# Fitting a helical minibinder to RaiA

A surface that mixes acidic and basic side chains with tyrosine rings and exposed backbone poses an awkward chemical problem: a partner must cover the nonpolar parts while compensating the polar groups for the water they lose. Here that surface belonged to the ribosome-associated translation inhibitor RaiA from Psychrilyobacter, and the partner was a 72-residue minibinder. All structures and binding effects described here were computed, and none was measured.

Target sequence: MRTIIRGRHLEVTEGIRNYAEKRFGKLETYFNNIDETEVVLKYEDKKVYGVEVIVNTKGNKYIAKTKGGELYAEIDRAKEKIKGVLTKEKKKIIDGKREEKIENE

Starting binder: MRRREELEEIEEVEEIVRNERRSSERVFRRQIREALQAGDVEEFEDEAEIYVEITRELRRKLRRLERARRAA

A model of the two together, with the target as the first chain:
């Protein structure tokens, strides 16, 4: 799995990179088969930051976006948001297998 | 006039850096509290290393901005 941190109108320093990589690098703990996670950190003027997370799996793409006035808080919010999306998708796959198994009894 | 515009730009960037520092401090304080409450020494060490690196970077930025202010 690859985690890519990119900046728009914001310099991605080693500290910012390490902060983001730690949070988004853990997504494999919650969801298997992640090929790539791309995180775009944006400065949108007047102390407004945006974070966009794109997770590519085999055949699927999941996106979460946050916007707010505190960079590190928005990174944390984006991580929790994408984690929720992936967790919900994981449960759908598991529930689908249970329904298929019951039906085939 | 140009000197005034340059000083105003430096002040804007300084405020952005101070906001980033406050944001990192707030998040770090919460993360450390949670790690210590859980007894998770490895998590504590990971967060502390990242925070120290962020803090050093932000202090360097503020020093550069201060030098630019004096030169203007």
């Amino acid at each position: 799995m690859r985690t890519i941190i990119r900046g728009r109108h914001l310099e991605v320093t080693e500290g910012i990179r390490n902060y983001a990589e730690k949070r988004f690098g853990k997504l494999e703990t919650y969801f298997n088969n992640i090929d790539e996670t791309e995180v775009v950190l944006k400065y949108e003027d007047k102390k407004v930051y945006g974070v966009e997370v794109i997770v590519n799996t085999k055949g699927n793409k999941y996106i979460a976006k946050t916007k707010g006035g505190e960079l590190y808080a928005e990174i944390d919010r984006a991580k929790e948001k994408i984690k929720g999306v992936l967790t919900k998708e994981k449960k759908k796959i598991i529930d689908g297998k249970r329904e298929e198994k019951i039906e085939n009894e | 006039m140009r000197r005034r515009e340059e000083l105003e730009e430096i002040e804007e960037v300084e405020e952005i850096v101070r906001n980033e520092r406050r944001s990192s401090e707030r998040v770090f304080r919460r993360q450390i509290r949670e790690a210590l409450q859980a007894g998770d020494v490895e998590e504590f060490e990971d967060e502390a290393e990242i925070y120290v690196e962020i803090t050093r970077e932000l202090r360097r930025k503020l020093r550069r901005l201060e030098r630019a202010r004096r030169a203007a």

The binder met the target with two helices. Each candidate was made from the baseline, meaning the best design up to that point.

## N19→Q/I54→L

The N19→Q/I54→L candidate was predicted to bind far more weakly than the starting design. Binder N19, on helix 1, had touched target K47 and hydrogen-bonded to the G69 backbone, while binder I54, on helix 2, lay against target G15, Y19 and Y72. Although both changes were conservative, no reliable model of the complex emerged.

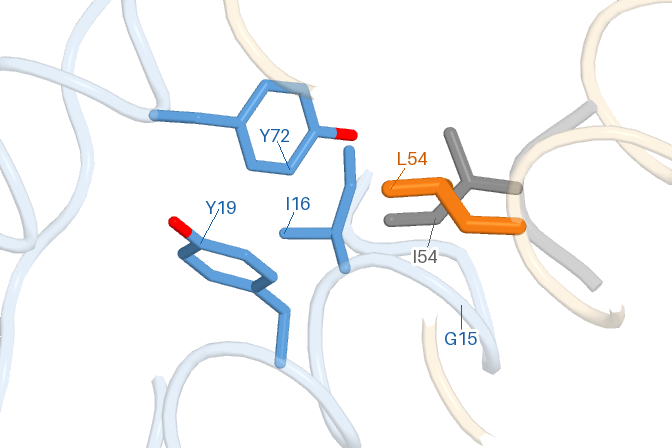
Binder I54→L beside target G15, Y19 and Y72, with the old side chain gray, the new one orange and target residues blue. Here and below, any dashes link polar atoms that lie close in one sampled model; the text follows the consensus of the predictions, so the two can differ.

## E20→R/R30→E/E47→Y/E57→K

Relative to the baseline, E20→R/R30→E/E47→Y/E57→K sharply lowered predicted affinity. Binder E20 and E57 had made hydrogen bonds, while R30 paired with target D76 and binder E47 with target K22 and R23. Reversing or removing these charges plausibly spoiled the match, but the binder's placement was too uncertain to tell.

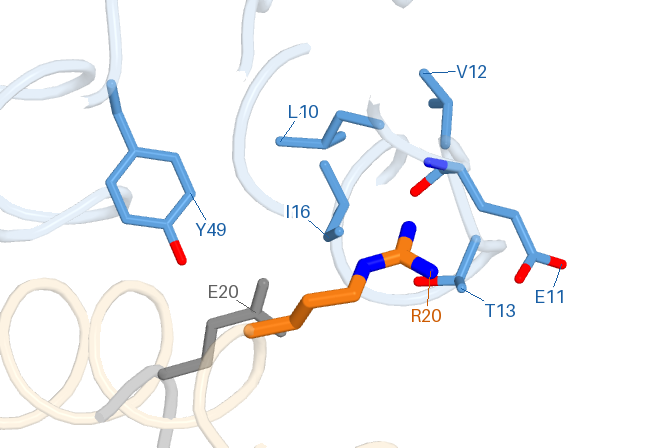
Binder E20→R, overlaid on the earlier pose, with target residues including T13, I16 and Y49.

## S23→D/E43→L

With S23→D/E43→L, the binder was expected to bind much less tightly, and it could not be placed reliably. Binder S23 had rested against target E70 and hydrogen-bonded to the Y72 backbone, so aspartate may have met repulsion there. Leucine could not supply binder E43's salt bridges to target K22 and K26.

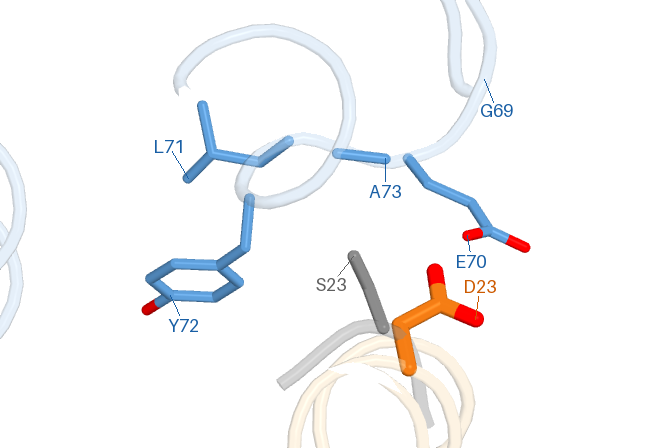
Binder S23→D, superimposed on the earlier pose, near target E70, L71 and Y72.

## R30→M/E43→R

R30→M/E43→R was a predicted regression from the baseline. Binder M30 only grazed target D76, its position's former salt-bridge partner, and binder R43 lost hold of target K22 and K26, presumably because like charges repel. Target K22 also switched its salt bridge from binder E47 to D46.

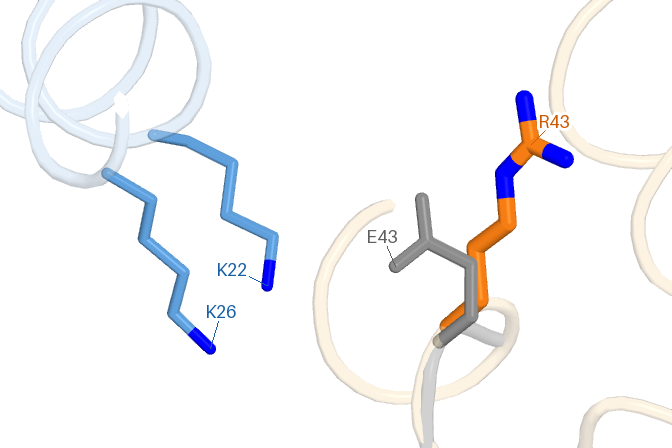
Binder E43→R with target K22 and K26.

## I16→W/E57→Y

Introducing I16→W/E57→Y greatly lowered computed binding. Binder I16 had contacted target Y43, and binder E57 had hydrogen-bonded to target T13 and the backbone of E14 and G15. Backbone NH groups at the start of a helix welcome a carboxylate, so tyrosine was probably a poor substitute, though no trustworthy structure could confirm this.

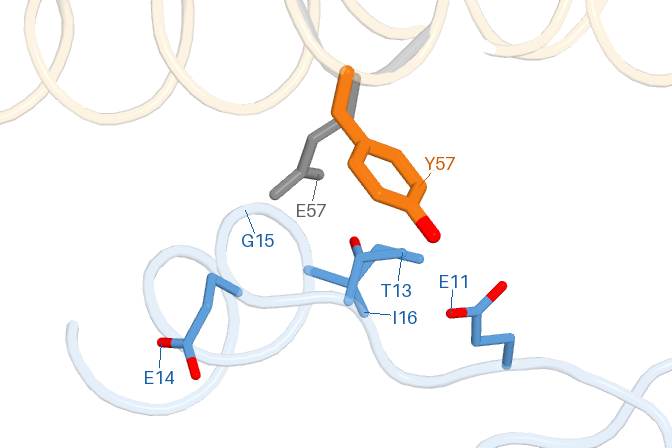
Binder E57→Y, laid onto the earlier pose, beside target T13, E14 and G15.

## N19→H/S24→A

Upon N19→H/S24→A, the complex was predicted to form more readily, and this candidate became the baseline. Binder H19 kept asparagine's contacts with target K47 and the G69 backbone, and binder A24 still lay against target Y72. Meanwhile, binder I16 left target Y43, and binder S23 lost its backbone hydrogen bond. The contacts therefore did not explain the gain, although alanine favors helices and may suit an aromatic neighbor better than serine.

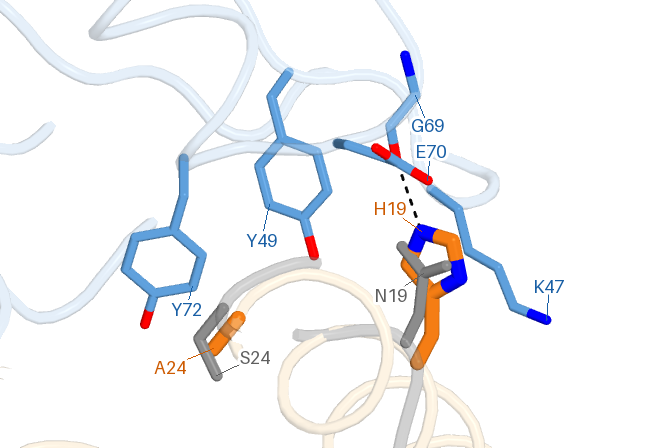
Binder N19→H/S24→A with target K47, Y49, G69 and Y72.

## E20→I/I54→V

The E20→I/I54→V candidate showed far weaker predicted binding than the new baseline, with no dependable binding geometry. Isoleucine could not reproduce binder E20's hydrogen bond to target Y49, and valine offered less bulk against target G15, Y19 and Y72. Either change could have been responsible.

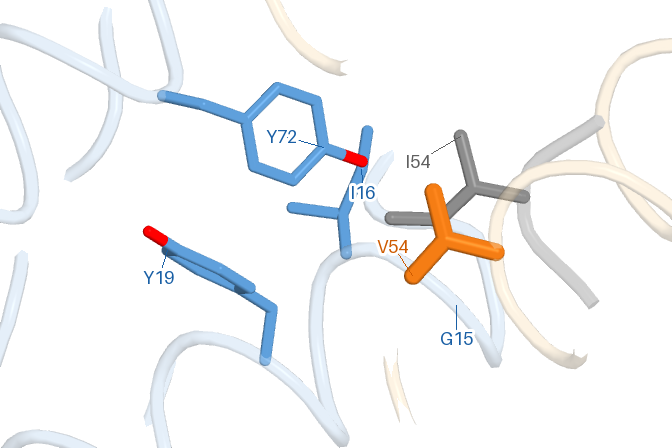
Binder I54→V among target G15, I16, Y19 and Y72.

## E15→N/E20→R

Compared with the baseline, E15→N/E20→R cut modelled affinity steeply and left the binder's position unresolved. Binder E15 had formed a salt bridge with target K47, and binder E20 a hydrogen bond with target Y49. Making this stretch of helix 1 more positive may have disfavored its approach to the lysine.

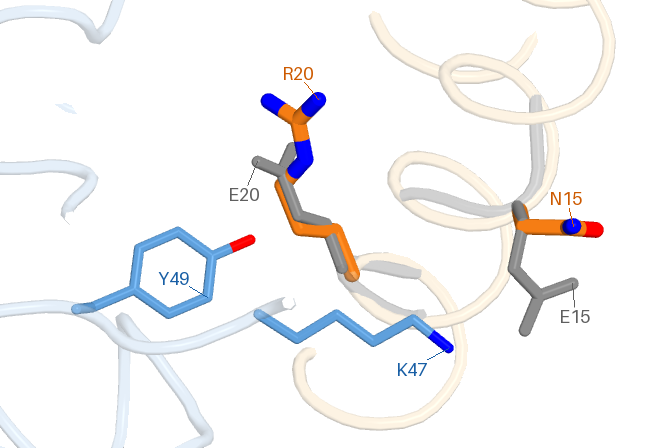
Binder E15→N/E20→R, overlaid on the earlier pose, with target K47 and Y49.

## E15→A/A24→R

With E15→A/A24→R, much looser binding was expected. Alanine removed the charge that paired with target K47, while arginine put a long, charged side chain where a methyl group had met target Y72. Crowding was a reasonable suspicion, but the model was too uncertain to show it.

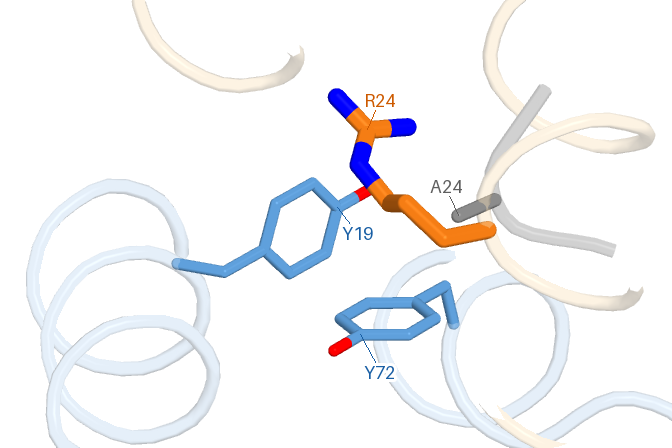
Binder A24→R beside target Y19 and Y72.

## A24→V/R26→D/E43→V/E57→P

A24→V/R26→D/E43→V/E57→P was a large predicted step backward, yielding no convincing complex. Binder R26 had paired with target E70, which aspartate would repel, and binder V43 could not pair with the target lysines. Proline removed the carboxylate near target T13 and may have distorted helix 2, while binder V24 added bulk beside target Y72.

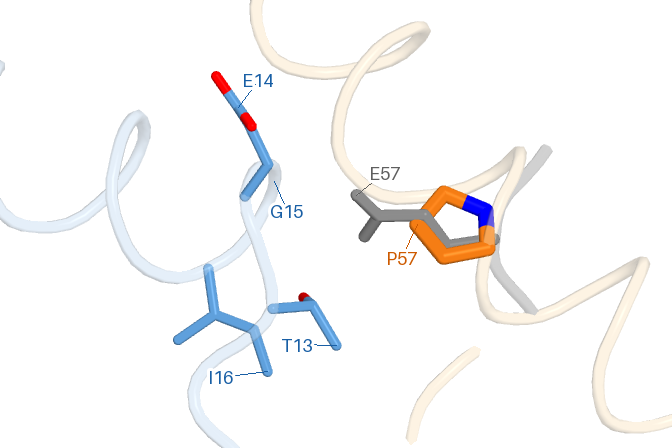
Binder E57→P, superimposed on the earlier pose, near target T13, E14 and G15.

## E15→A/H19→L/E43→K/E53→Q

Introducing E15→A/H19→L/E43→K/E53→Q reduced predicted binding. Binder A15 and K43 lost the glutamates' salt bridges, and L19 still touched target K47 but lacked the hydrogen bond to G69. Binder Q53 removed a like-charge pairing with target E14 and kept its hydrogen bond to N18. Any benefit from that was apparently outweighed.

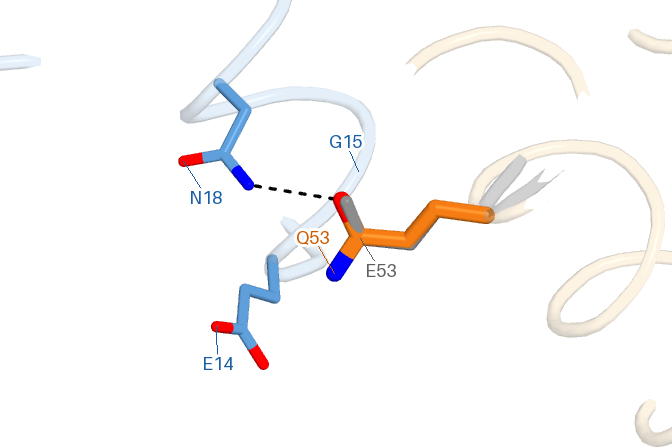
Binder E53→Q with target E14, G15 and N18.

## E53→Q/E57→D

Upon E53→Q/E57→D, the modelled complex formed more readily, and both changes were carried forward. Binder Q53 again relieved the like-charge pairing with target E14, this time losing the hydrogen bond to N18. The shorter binder D57 settled against target T13, hydrogen-bonding to it and to the backbone of E14 and G15. Elsewhere, binder R64 gained a salt bridge to target E11. Less repulsion and a neater cap on the target helix were both plausible explanations.

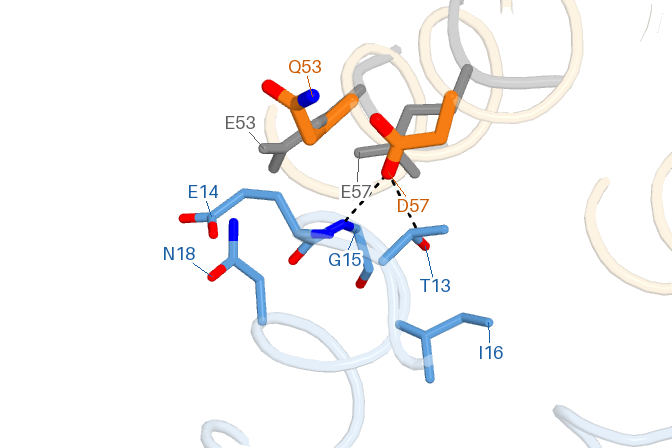
Binder E53→Q/E57→D beside target T13, E14, G15 and N18.

## V13→A/I16→A/V27→A/D46→E

The V13→A/I16→A/V27→A/D46→E candidate was predicted to bind more strongly and became the baseline. The longer binder E46 formed a salt bridge with target K22, which aspartate had merely touched. Binder position 13 stayed out of steady contact, A16 gave up target Y43, and binder A27 only brushed target Y19, Y72 and D76.

Binder E20 moved from target Y49 to Y72, and binder S23 regained its hydrogen bond to that tyrosine's backbone. Smaller side chains may have let helix 1 reseat, but no single change could take the credit.

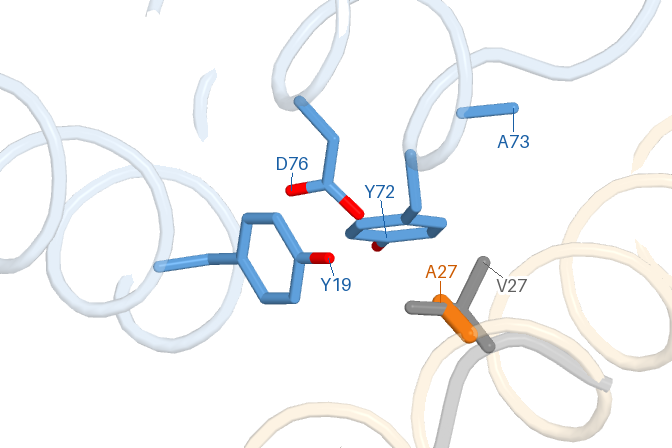
Binder V27→A with target Y19, Y72, A73 and D76.

## I54→V/K61→Q

Against this baseline, I54→V/K61→Q lowered computed affinity. Binder V54 still met target G15 and Y72 but no longer reached Y19, and binder E20 and Q31 lost their hydrogen bonds to those tyrosines. Binder Q61 gained a hydrogen bond to target E11, which apparently did not offset the poorer packing.

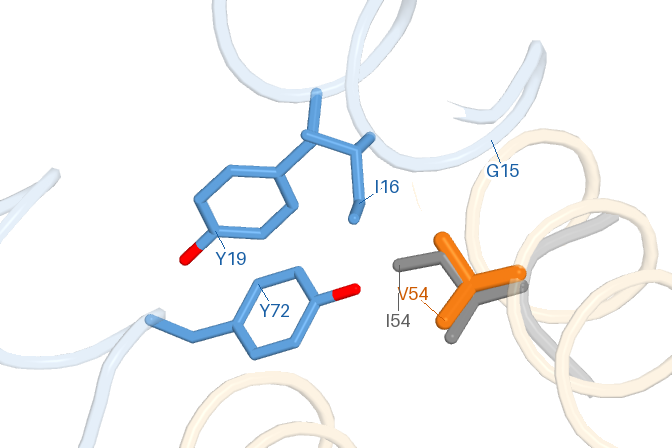
Binder I54→V beside target G15, Y19 and Y72.

## E15→A/I54→K

With E15→A/I54→K, the binder was expected to hold far less tightly, and no credible arrangement was found. Alanine again removed the partner of target K47. Lysine would bring a charge into the nonpolar contact with target G15, Y19 and Y72, where shedding its water would probably be costly.

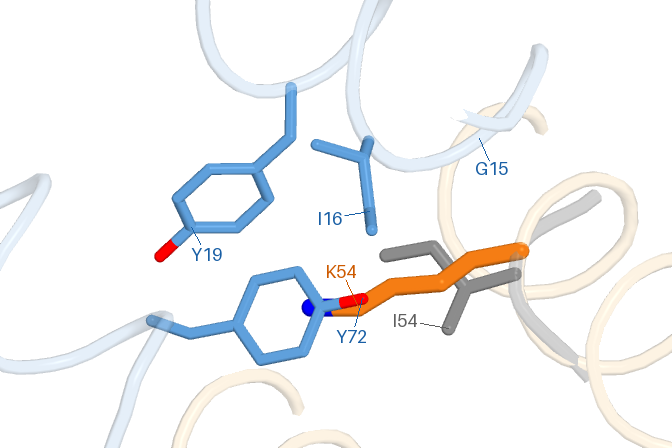
Binder I54→K, laid onto the earlier pose, among target G15, Y19 and Y72.

## H19→V/S23→H/R26→K/Q31→F

H19→V/S23→H/R26→K/Q31→F was a predicted setback from the baseline. Binder K26 preserved the salt bridge to target E70, but binder V19 and H23 lost the hydrogen bonds to the target backbone at G69, L71 and Y72. Binder F31 leaned on target R23 and D76, whereas glutamine had hydrogen-bonded to both and to Y19. Packing seemingly could not replace these polar interactions.

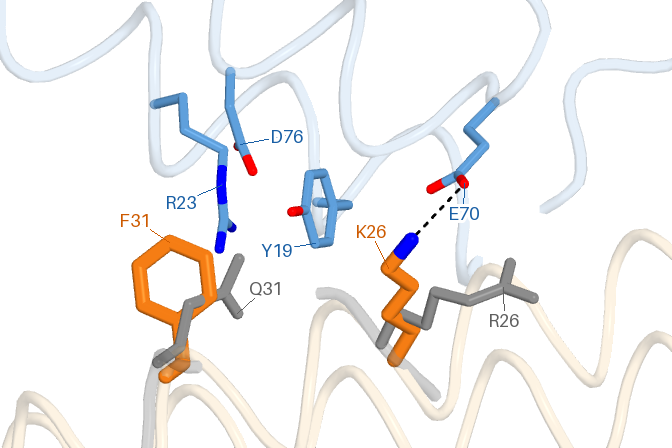
Binder R26→K/Q31→F with target Y19, R23, E70 and D76.

## What the predictions favored

The best design combined V13→A/I16→A/N19→H/S24→A/V27→A/D46→E/E53→Q/E57→D. It was predicted to bind far better than the start, and its interface was modelled with confidence.

Final binder: MRRREELEEIEEAEEAVRHERRSAERAFRRQIREALQAGDVEEFEEEAEIYVQITRDLRRKLRRLERARRAA

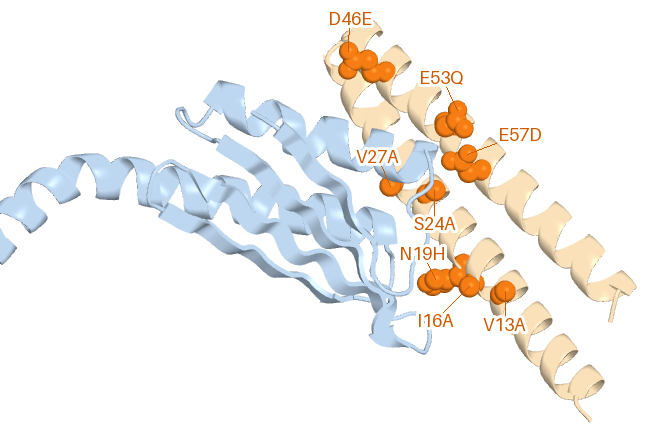
The final complex, with the target pale blue, the binder pale orange and side chains that differ from the start as orange spheres.

Because changes always came in groups, preferences at single positions remain inferences. On binder helix 2, the predictions favored isoleucine at 54 against target G15, Y19 and Y72, alongside binder I50. Acidic residues at binder 43, 46 and 47 matched the basic patch at target K22 and R23. A neutral binder Q53 suited target E14, while binder D57 capped the target helix at T13 and binder R64 paired with target E11.

On helix 1, they favored hydrogen-bonding side chains, binder H19 and S23, along the target backbone from G69 to Y72. A small binder A24, together with E20, met target Y72. Binder E15 and R26 complemented target K47 and E70, and the amide of binder Q31 linked target Y19, R23 and D76.

The predictions argued against combinations that replaced binder I54, even conservatively, enlarged position 24, or removed the carboxylate at 15, 20, 43 or 57. They likewise disfavored trading the hydrogen bonds at binder 19 and 31 for nonpolar side chains.